The target is a small, largely helical DUF465 domain-containing protein from Mesorhizobium. The site is an alanine-rich stretch of helix, the short loop after it and the start of the next helix.

Target sequence: MSDQDQTEIRLEFAKLKQEHADFDAAINAMIAMACDPLQIQRMKKKKLVIKDRLAKLEDRMIPDIIA

The binder is an antibody Fv, numbered sequentially along each chain, not by an antibody scheme.

Starting design: VH: EVQLVESGPGLVQPSQSLSITCTVSGFPLSREPIHWVRQSPGKGLEWLGVILPFNITYYNAAFISRLSITKDNSKSQVFFKMNSLQPNDTAVYYCDRYSVFTLSIDYWGQGTLVTVSA VL: DVLMTQSPLSLPVSLGDQASISCRSSQTLSSKYGNNALEWYLQKPGQSPKLLIYKASNRAYGVPDRFSGSGSGTDFTLKISRVEAEDLGVYYCFQTMSGQATFGGGTKLEIK

In silico complex, binder last:
């Protein structure tokens, strides 16, 4: 896998980490407003999909440390 | 540091629309809800609505027919619009930050006075 | 449709007195997540309201320990163990439920 491929993976990972944090903030705010439990569940499902994608991208990243 | 600054027209004629811009700094508007609250001598504090991440909005049921809250995250601005104002809508209007960490309103703007002439 | 009732409407005190302010809701404020979604705010004359207590009993940053909140469900209390001059003003409770929010009517803490 090329250095350019690794750069693209790391950029997508950073983007998804931001989206995960944004969904987390939205879920917490909806809980605080005691919003519809089904709507909160749909948001949690979207957050979980992002978490699974982060795990798959993390498996493809080459560690910076080379012995 | 967290700041919220309301900018409104001051004086509004009866039956006209009110537009207030809330400019925020010191936090990411994309992640923190903004509440709108007004205060009048006769009614005290009244919650008007909130805009959440992803532009999810909730309005006080008494105002939902004439109230619209929108935002532009890139400009750090929240826009409040209320139609069909009457003299009893005279109040100080606040935009307030909701902290998702403490689950409470932790910063209030200075407020902007809106007077609806009789 | 949650109604918030504060009592008393006015609470005259001498400095150093204990003060107690009540807030009652028409519906339970306990959430599925176990929170009591009840906050207390103080508005001093000429100022914006400031947060004192969140989740019924947690003091906000910088709030003195003479302020304490208690209660759950529908009955909530704010206590001030020794009133100081800077504590004077109007106290409001605030709740959120089902995508709606409501302030109580306020309690004015003032000198006798």
């Amino acid at each position: 896998m090329s250095d350019q491929d690794q750069t693209e993976i790391r950029l997508e990972f950073a983007k998804l980490k931001q989206e995960h944090a944004d969904f987390d903030a939205a879920i917490n705010a909806m809980i605080a407003m005691a919003c519809d439990p089904l709507q909160i569940q749909r948001m949690k499902k979207k957050k979980l999909v992002i978490k699974d994608r982060l795990a798959k991208l993390e498996d493809r990243m080459i560690p910076d440390i080379i012995a | 540091e967290v700041q919220l600054v309301e900018s409104g027209p001051g004086l509004v004629q009866p039956s006209q629309s009110l537009s207030i811009t809330c400019t925020v700094s010191g936090f990411p508007l994309s992640r923190e809800p903004i509440h709108w609250v007004r205060q009048s001598p006769g009614k005290g504090l009244e919650w008007l609505g909130v805009i959440l991440p992803f532009n999810i909005t909730y309005y006080n049921a008494a105002f939902i027919s004439r109230l619209s809250i929108t935002k532009d995250n890139s400009k750090s601005q929240v826009f409040f619009k209320m139609n069909s104002l009457q003299p009893n809508d005279t109040a100080v209007y606040y935009c307030d930050r909701y902290s998702v960490f403490t689950l409470s309103i932790d910063y209030w703007g200075q407020g902007t006075l809106v007077t609806v002439s009789a | 449709d949650v109604l918030m009732t504060q009592s008393p409407l006015s609470l005259p005190v001498s400095l150093g007195d204990q003060a107690s302010i009540s807030c009652r809701s028409s519906q339970t404020l306990s959430s599925k997540y176990g929170n009591n979604a009840l906050e207390w705010y103080l508005q001093k004359p000429g100022q914006s309201p400031k947060l004192l207590i969140y989740k019924a009993s947690n003091r906000a940053y910088g709030v003195p320990d003479r302020f304490s909140g208690s209660g759950s469900g529908t009955d909530f209390t704010l206590k001030i163990s020794r009133v100081e001059a800077e504590d004077l003003g109007v106290y409001y409770c605030f709740q959120t439920m089902s995508g709606q929010a409501t302030f109580g009517g306020g309690t004015k803490l003032e000198i006798k």

Every structure here is computed, and every gain or loss in binding is a prediction, not a measurement. Each round mutates the baseline, meaning the best design so far. Binder residues are labelled heavy-chain or light-chain, and the residues they contact are the target's.

Round 1 changes heavy-chain phenylalanine 54 to tyrosine and isoleucine 56 to threonine, and the variant falls far behind in the prediction. Heavy-chain Phe54 lies against target Asp22, Phe23, Ala26 and Met43, while Ile56 grazes Met30 and Met43. The variant cannot be placed reliably. Both mutations bring a hydroxyl to a mostly nonpolar patch, which may be costly, but their effects cannot be separated.

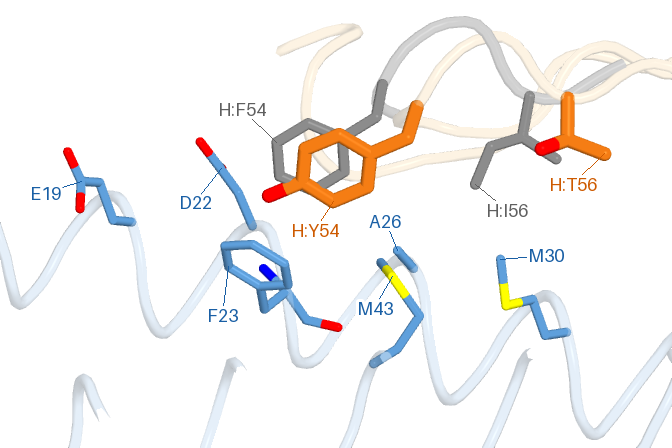
Heavy-chain Tyr54 and Thr56 near target Phe23, Ala26, Met30 and Met43, with old side chains gray, new ones orange and target residues blue. The close-ups each come from a single predicted structure, whose polar contacts are dashed; some don't hold up in repeat predictions, and the text doesn't count them.

Round 2 takes heavy-chain arginine 31 to threonine, heavy-chain leucine 52 to tyrosine and light-chain tyrosine 33 to serine, and ranks far lower. In the baseline these residues respectively form a salt bridge with target Asp22, cover Ala29 and Met30, and meet Ile31. No dependable complex emerges. Threonine cannot supply the charge, tyrosine may crowd the helix, and serine offers little nonpolar surface.

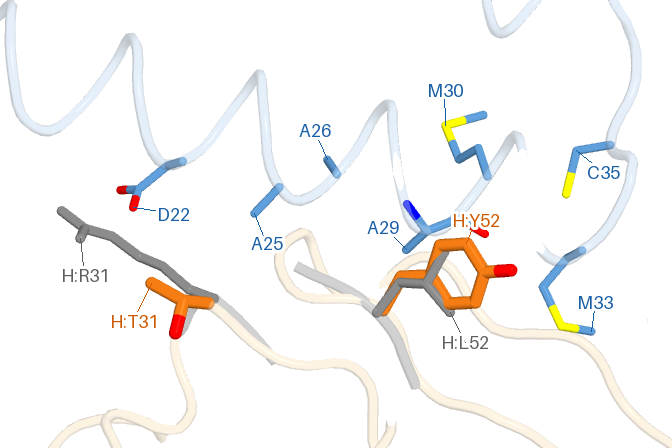
Heavy-chain Tyr52 and Thr31, overlaid on the baseline pose, near target Asp22, Ala29 and Met30.

Round 3 changes heavy-chain phenylalanine 54 to leucine alone, which is predicted to improve binding. Leucine keeps target Asp22, Phe23 and Ala26 but gives up Met43. Heavy-chain Trp47 also loses Met33, and light-chain Thr96 loses its hydrogen bond to the Ala32 backbone. These losses do not explain the gain, though a smaller nonpolar side chain may sit more comfortably against the helix. Leu54 joins the baseline.

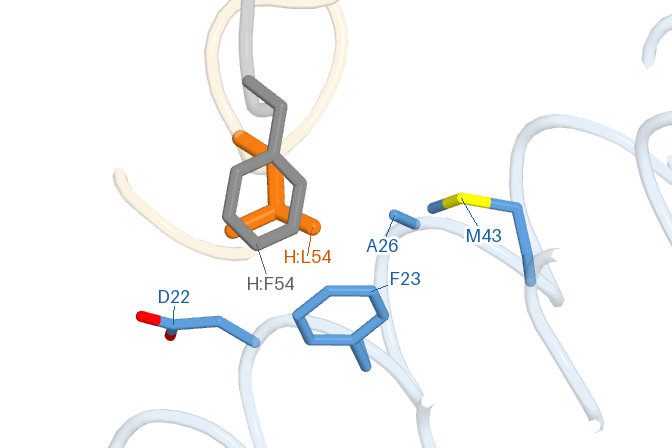
Heavy-chain phenylalanine 54 to leucine, with target Asp22, Phe23, Ala26 and Met43.

Round 4 mutates heavy-chain proline 53 to leucine, leucine 54 to methionine, tyrosine 58 to phenylalanine and leucine 103 to methionine, and is predicted to diminish binding greatly. The original residues span the site from target Asp22 to Cys35, with heavy-chain Pro53 against Ala25 and Ala26. The variant's placement is uncertain. All the replacements are hydrophobic, suggesting that shape matters as well as greasiness.

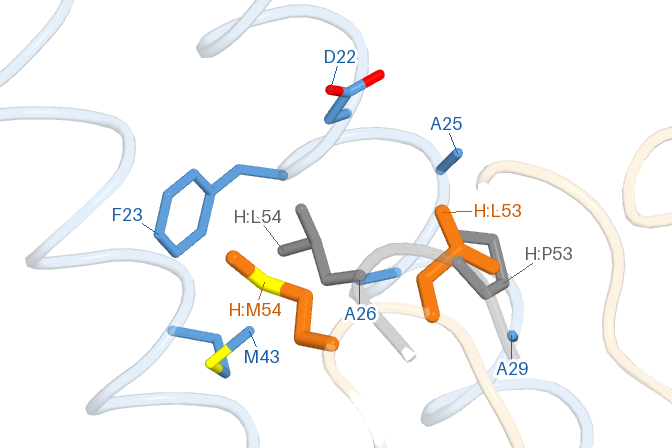
Heavy-chain Leu53 and Met54 beside target Asp22, Phe23, Ala25 and Ala26.

Round 5 changes heavy-chain isoleucine 56 to asparagine, and the design ranks far lower. Isoleucine only brushes target Ala26, Met30 and Met43, yet without it no trustworthy binding arrangement is found. It may shelter this nonpolar patch or support the CDR-H2 loop, and a polar replacement could fail at either job. That would also fit the threonine in round 1.

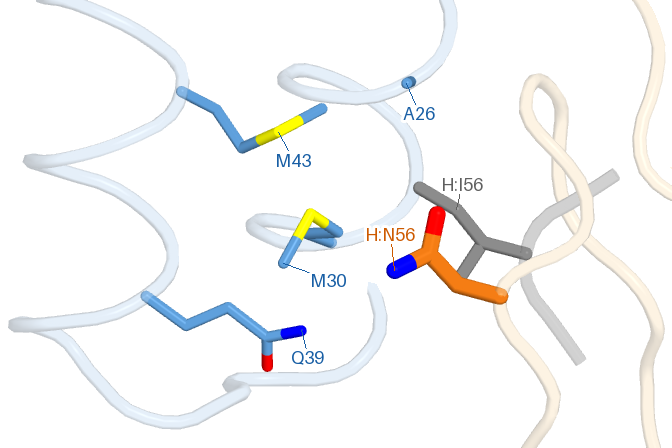
Heavy-chain isoleucine 56 to asparagine, near target Ala26, Met30 and Met43.

In round 6, heavy-chain tyrosine 58 to tryptophan and leucine 103 to glutamine leave predicted binding about level. The larger ring adds target Met30 and Met33 to the existing Cys35 contact, and glutamine still meets Ala32. Other contacts appear at Ala29 and Ala32, but the Asp22 salt bridge disappears, as do the backbone hydrogen bonds from light-chain Ser98 and Gly99 to Met33. Gains and losses may cancel, and the baseline stays.

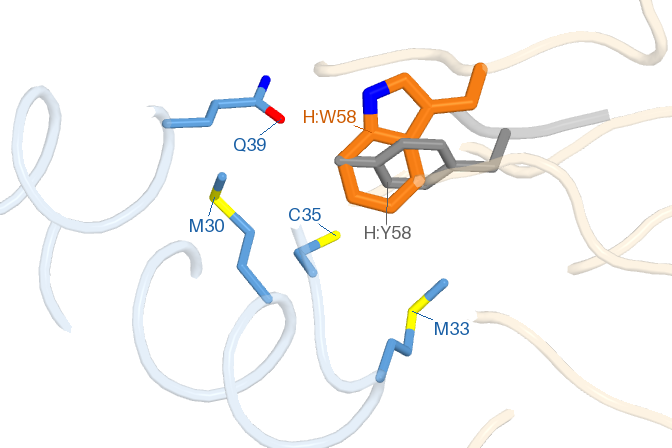
Heavy-chain tyrosine 58 to tryptophan, with target Met30, Met33 and Cys35.

Round 7 pairs heavy-chain valine 100 to asparagine with light-chain serine 31 to methionine, and ranks about the same. Valine's contact with target Ala29 gives way to a faint one with Ala25, while methionine reaches Ala32 where serine skimmed Ala34. Heavy-chain Val50 gains Met33, and light-chain Thr96 recovers its hydrogen bond. This looks like an even trade, and neither mutation is kept.

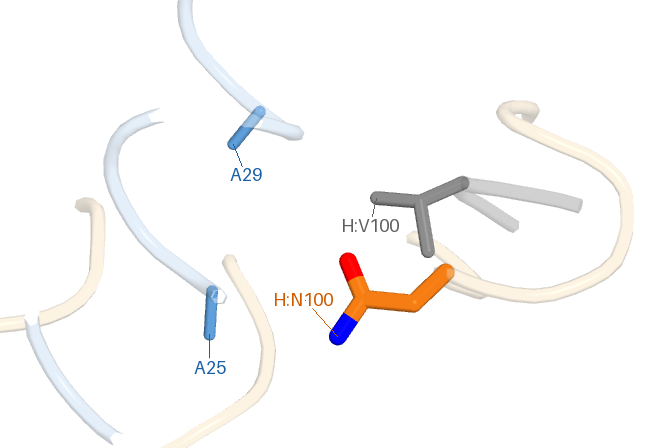
Heavy-chain valine 100 to asparagine, beside target Ala25 and Ala29.

Round 8 changes heavy-chain tyrosine 58 to asparagine, valine 100 to threonine and leucine 103 to histidine, and comes out ahead in the prediction. Asparagine retains only a slight touch on target Cys35, and histidine keeps Ala32. Threonine, shaped like valine but bearing a hydroxyl, holds Ala29 and adds the polar Asn28, a plausible match. Heavy-chain Pro33 gains Ala29 and Val50 gains Met33. All three mutations carry forward, with the credit undivided.

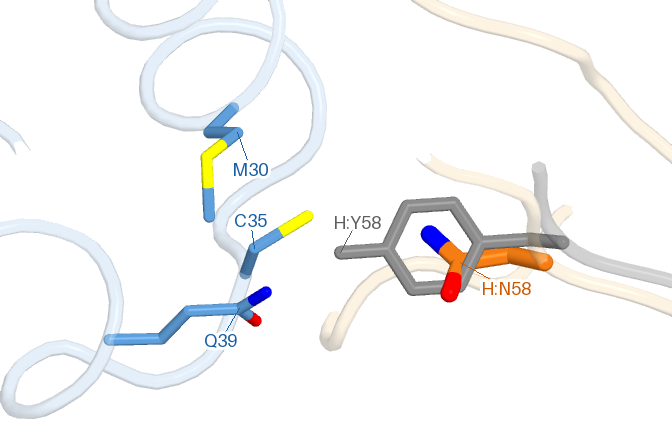
Heavy-chain tyrosine 58 to asparagine, near target Met30, Cys35 and Gln39.

Round 9 takes heavy-chain leucine 52 to tyrosine, leucine 54 to aspartate and asparagine 58 to arginine, plus light-chain serine 31 to glutamine, and is predicted to impair binding severely. The leucines cover target Ala29 and the Asp22, Phe23 and Ala26 patch, while the other two residues skim the target's loop. No convincing complex results. The new aspartate would face Asp22, so repulsion is one possible cause, and Tyr52 is shared with round 2.

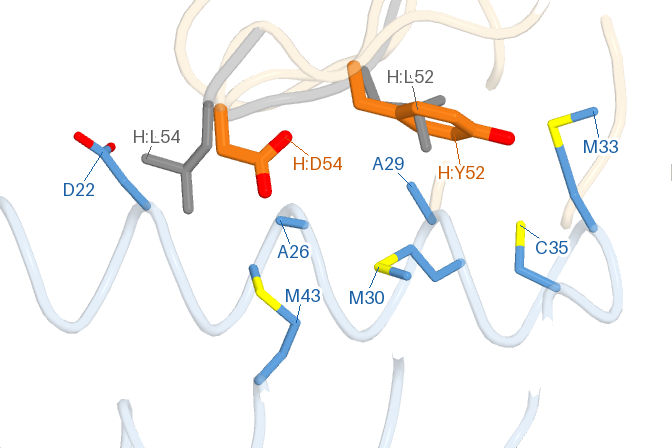
Heavy-chain Asp54 and Tyr52, overlaid on the baseline pose, near target Asp22, Ala26 and Ala29.

With heavy-chain arginine 31 to lysine, heavy-chain proline 53 to alanine and light-chain tyrosine 33 to glutamate, round 10 ranks lower. Lysine keeps the positive charge and touches target Ala25, but makes no salt bridge with Asp22. Alanine preserves proline's contacts with Ala25 and Ala26. Glutamate abandons Ile31 and Ile40, nonpolar partners better suited to a ring. The lost salt bridge and lost ring contacts are the likelier causes.

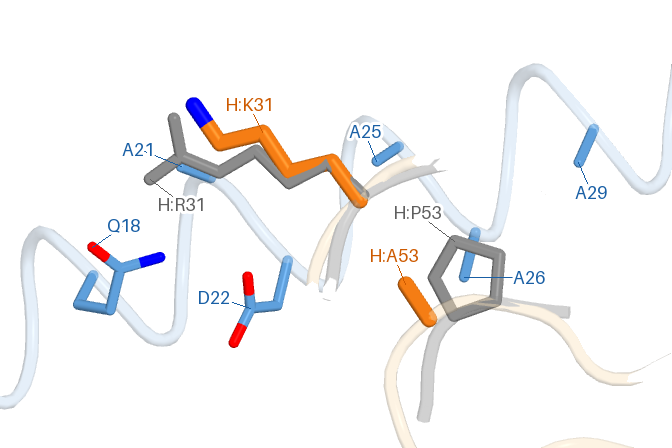
Heavy-chain Ala53 and Lys31 with target Asp22, Ala25 and Ala26.

Round 11 changes heavy-chain arginine 31 to serine, heavy-chain proline 53 to aspartate and light-chain threonine 96 to isoleucine, and lands far behind in the prediction. The original residues engage target Asp22, the Ala25 and Ala26 pair, and Met33, but the variant has no reliable placement. Removing a positive charge and adding a negative one near Asp22 is probably unfavorable, while isoleucine's part is unknown.

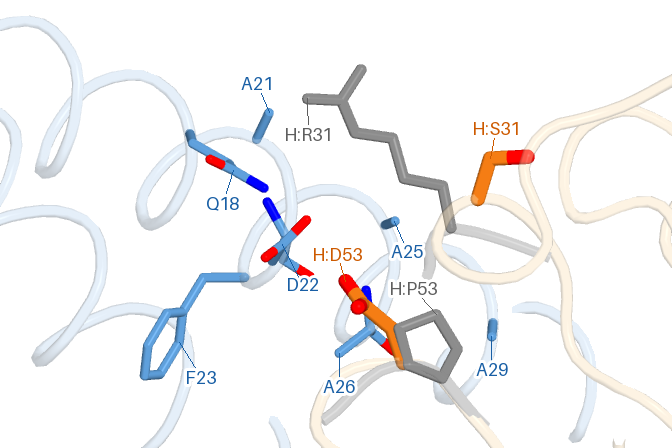
Heavy-chain Asp53 and Ser31, overlaid on the baseline pose, near target Asp22, Ala25 and Ala26.

Round 12 mutates heavy-chain histidine 35 to arginine, valine 50 to threonine, proline 53 to phenylalanine and leucine 54 to isoleucine, and ranks far lower. Heavy-chain His35 and Val50 both cradle target Met33, and the other two lie along the helix around Ala26. How the variant would sit is unresolved. Charge and polarity around the methionine, or a bulky ring against the alanines, could each be responsible.

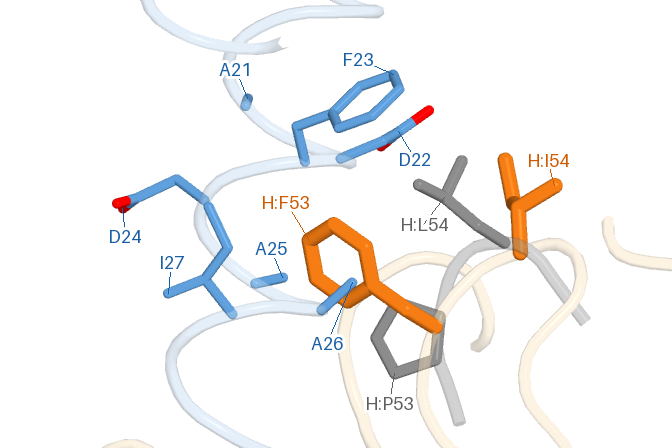
Heavy-chain Phe53 and Ile54, overlaid on the baseline pose, along target Asp22, Phe23, Ala25 and Ala26.

In round 13, light-chain serine 98 to asparagine and glutamine 100 to leucine are predicted to boost binding. Asparagine keeps serine's backbone hydrogen bonds to target Met33 and Ala34, and leucine, like glutamine, just grazes Met33. The unchanged contacts leave the gain unexplained, though the pair might steady the CDR-L3 loop. Both enter the baseline.

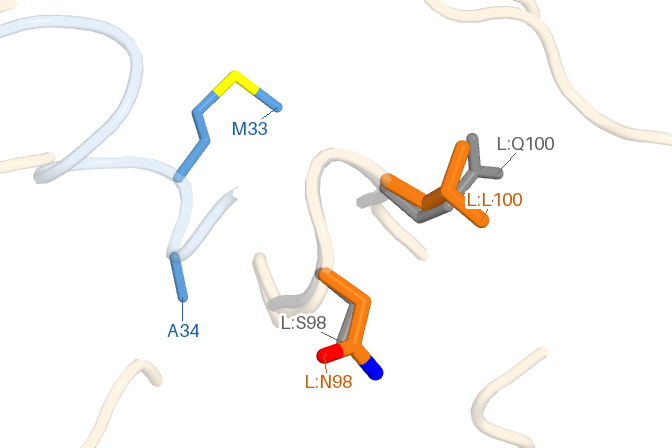
Light-chain Asn98 and Leu100 beside target Met33 and Ala34.

Round 14 changes heavy-chain proline 33 to phenylalanine, leucine 52 to isoleucine and threonine 100 to leucine, plus light-chain methionine 97 to phenylalanine, and is predicted to diminish binding. Heavy-chain Phe33 adds target Met33 and Ile52 keeps Ala29, but Leu100 retains only Asn28, losing Ala29 and Ala32. Light-chain Phe97 loosens the contact with Ala34. Heavy-chain Val50, Pro53 and His103 also lose contacts, suggesting that the added bulk holds the helix away.

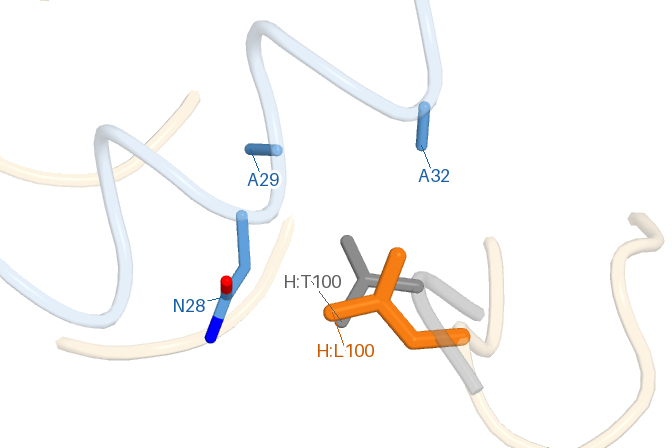
Heavy-chain threonine 100 to leucine, with target Asn28, Ala29 and Ala32.

Round 15 takes heavy-chain leucine 54 to phenylalanine, asparagine 58 to tyrosine and threonine 100 to aspartate, and ranks far lower. The restored rings regain target Met43, firmer contact with Cys35 and a hydrogen bond to Gln39. Aspartate, however, hardly reaches Asn28 and Ala29 and loses Ala32. A charge may suit these alanines poorly, and round 3 already favors leucine over phenylalanine. Recovered contacts do not guarantee better predicted binding.

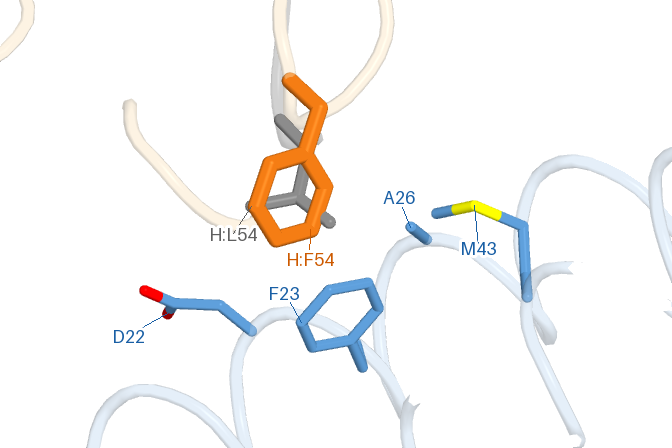
Heavy-chain leucine 54 to phenylalanine, with target Asp22, Phe23, Ala26 and Met43.

Round 16 combines heavy-chain proline 53 to tryptophan with leucine 54 to valine, and is predicted to impair binding sharply. Proline nestles against target Ala25, Ala26 and Ala29, with leucine alongside at Asp22, Phe23 and Ala26. No credible arrangement is found for the variant. Tryptophan is probably too large for that close approach, and valine may be too short to replace leucine.

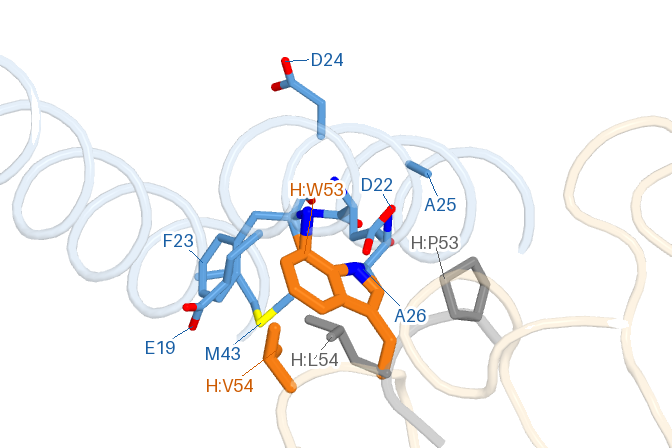
Heavy-chain Trp53 and Val54 near target Asp22, Phe23, Ala25 and Ala26.

Round 17 changes heavy-chain tyrosine 98 to leucine and serine 99 to asparagine, plus light-chain lysine 32 to glutamine and alanine 37 to methionine, and comes out ahead in the prediction. Heavy-chain Leu98 keeps target Met33 but releases Ala32, while position 99 stays out of contact. Light-chain Gln32 and Met37 reach Pro37 and Ala32 respectively, where their predecessors made no lasting contact, and heavy-chain His103 gains Ile31. The smaller leucine may make room for methionine, although no mutation is isolated. All four are kept.

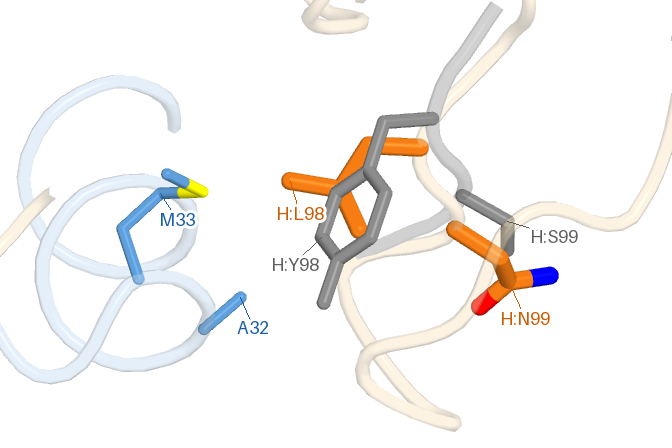
Heavy-chain Leu98 and Asn99 near target Ala32 and Met33.

The round 17 design is the best overall, ranking far above the start with a confidently modelled interface. It carries heavy-chain Leu54, Asn58, Leu98, Asn99, Thr100 and His103, and light-chain Gln32, Met37, Asn98 and Leu100.

Final design: VH: EVQLVESGPGLVQPSQSLSITCTVSGFPLSREPIHWVRQSPGKGLEWLGVILPLNITNYNAAFISRLSITKDNSKSQVFFKMNSLQPNDTAVYYCDRLNTFTHSIDYWGQGTLVTVSA VL: DVLMTQSPLSLPVSLGDQASISCRSSQTLSSQYGNNMLEWYLQKPGQSPKLLIYKASNRAYGVPDRFSGSGSGTDFTLKISRVEAEDLGVYYCFQTMNGLATFGGGTKLEIK

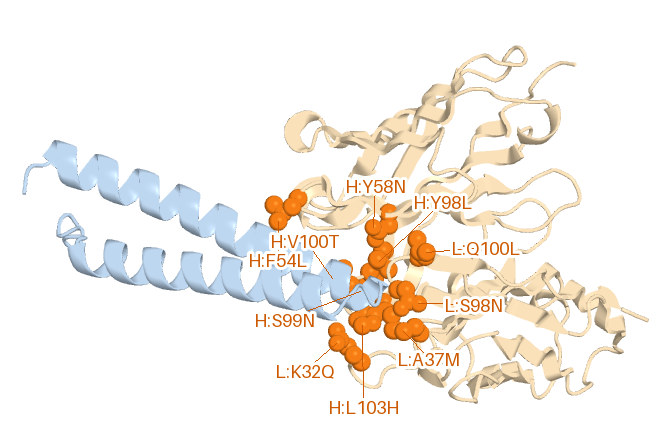
The whole final complex, with the target pale blue, the binder pale orange and side chains that differ from the start as orange spheres.

The predictions favor compact, uncharged side chains against the target's alanine-rich helix: heavy-chain Pro33, Leu52, Pro53, Leu54 and Thr100 cover the face from Phe23 to Ala32. Heavy-chain Arg31 supplies the positive partner for Asp22. The clearest individual evidence supports leucine over phenylalanine at heavy-chain 54, and isoleucine over asparagine at heavy-chain 56 despite its light contact.

Target Met33 is best served in these models by a largely nonpolar surround of heavy-chain His35, Val50 and Leu98 and light-chain Thr96, with light-chain Asn98 and Gly99 making backbone hydrogen bonds to Ala34 and Met33. Light-chain Tyr33 and Met37 and heavy-chain His103 cover Ile31 and Ala32, while light-chain Gln32 and Met97 extend the interface to Pro37 and Ala34.

The predictions disfavor large side chains at heavy-chain 52 and 53, acidic ones at heavy-chain 53, 54 and 100, and replacing heavy-chain Arg31 or light-chain Tyr33, although these warnings all come from combined mutations. Overall, they point to a close fit along the helix as more valuable than extra bulk or reach.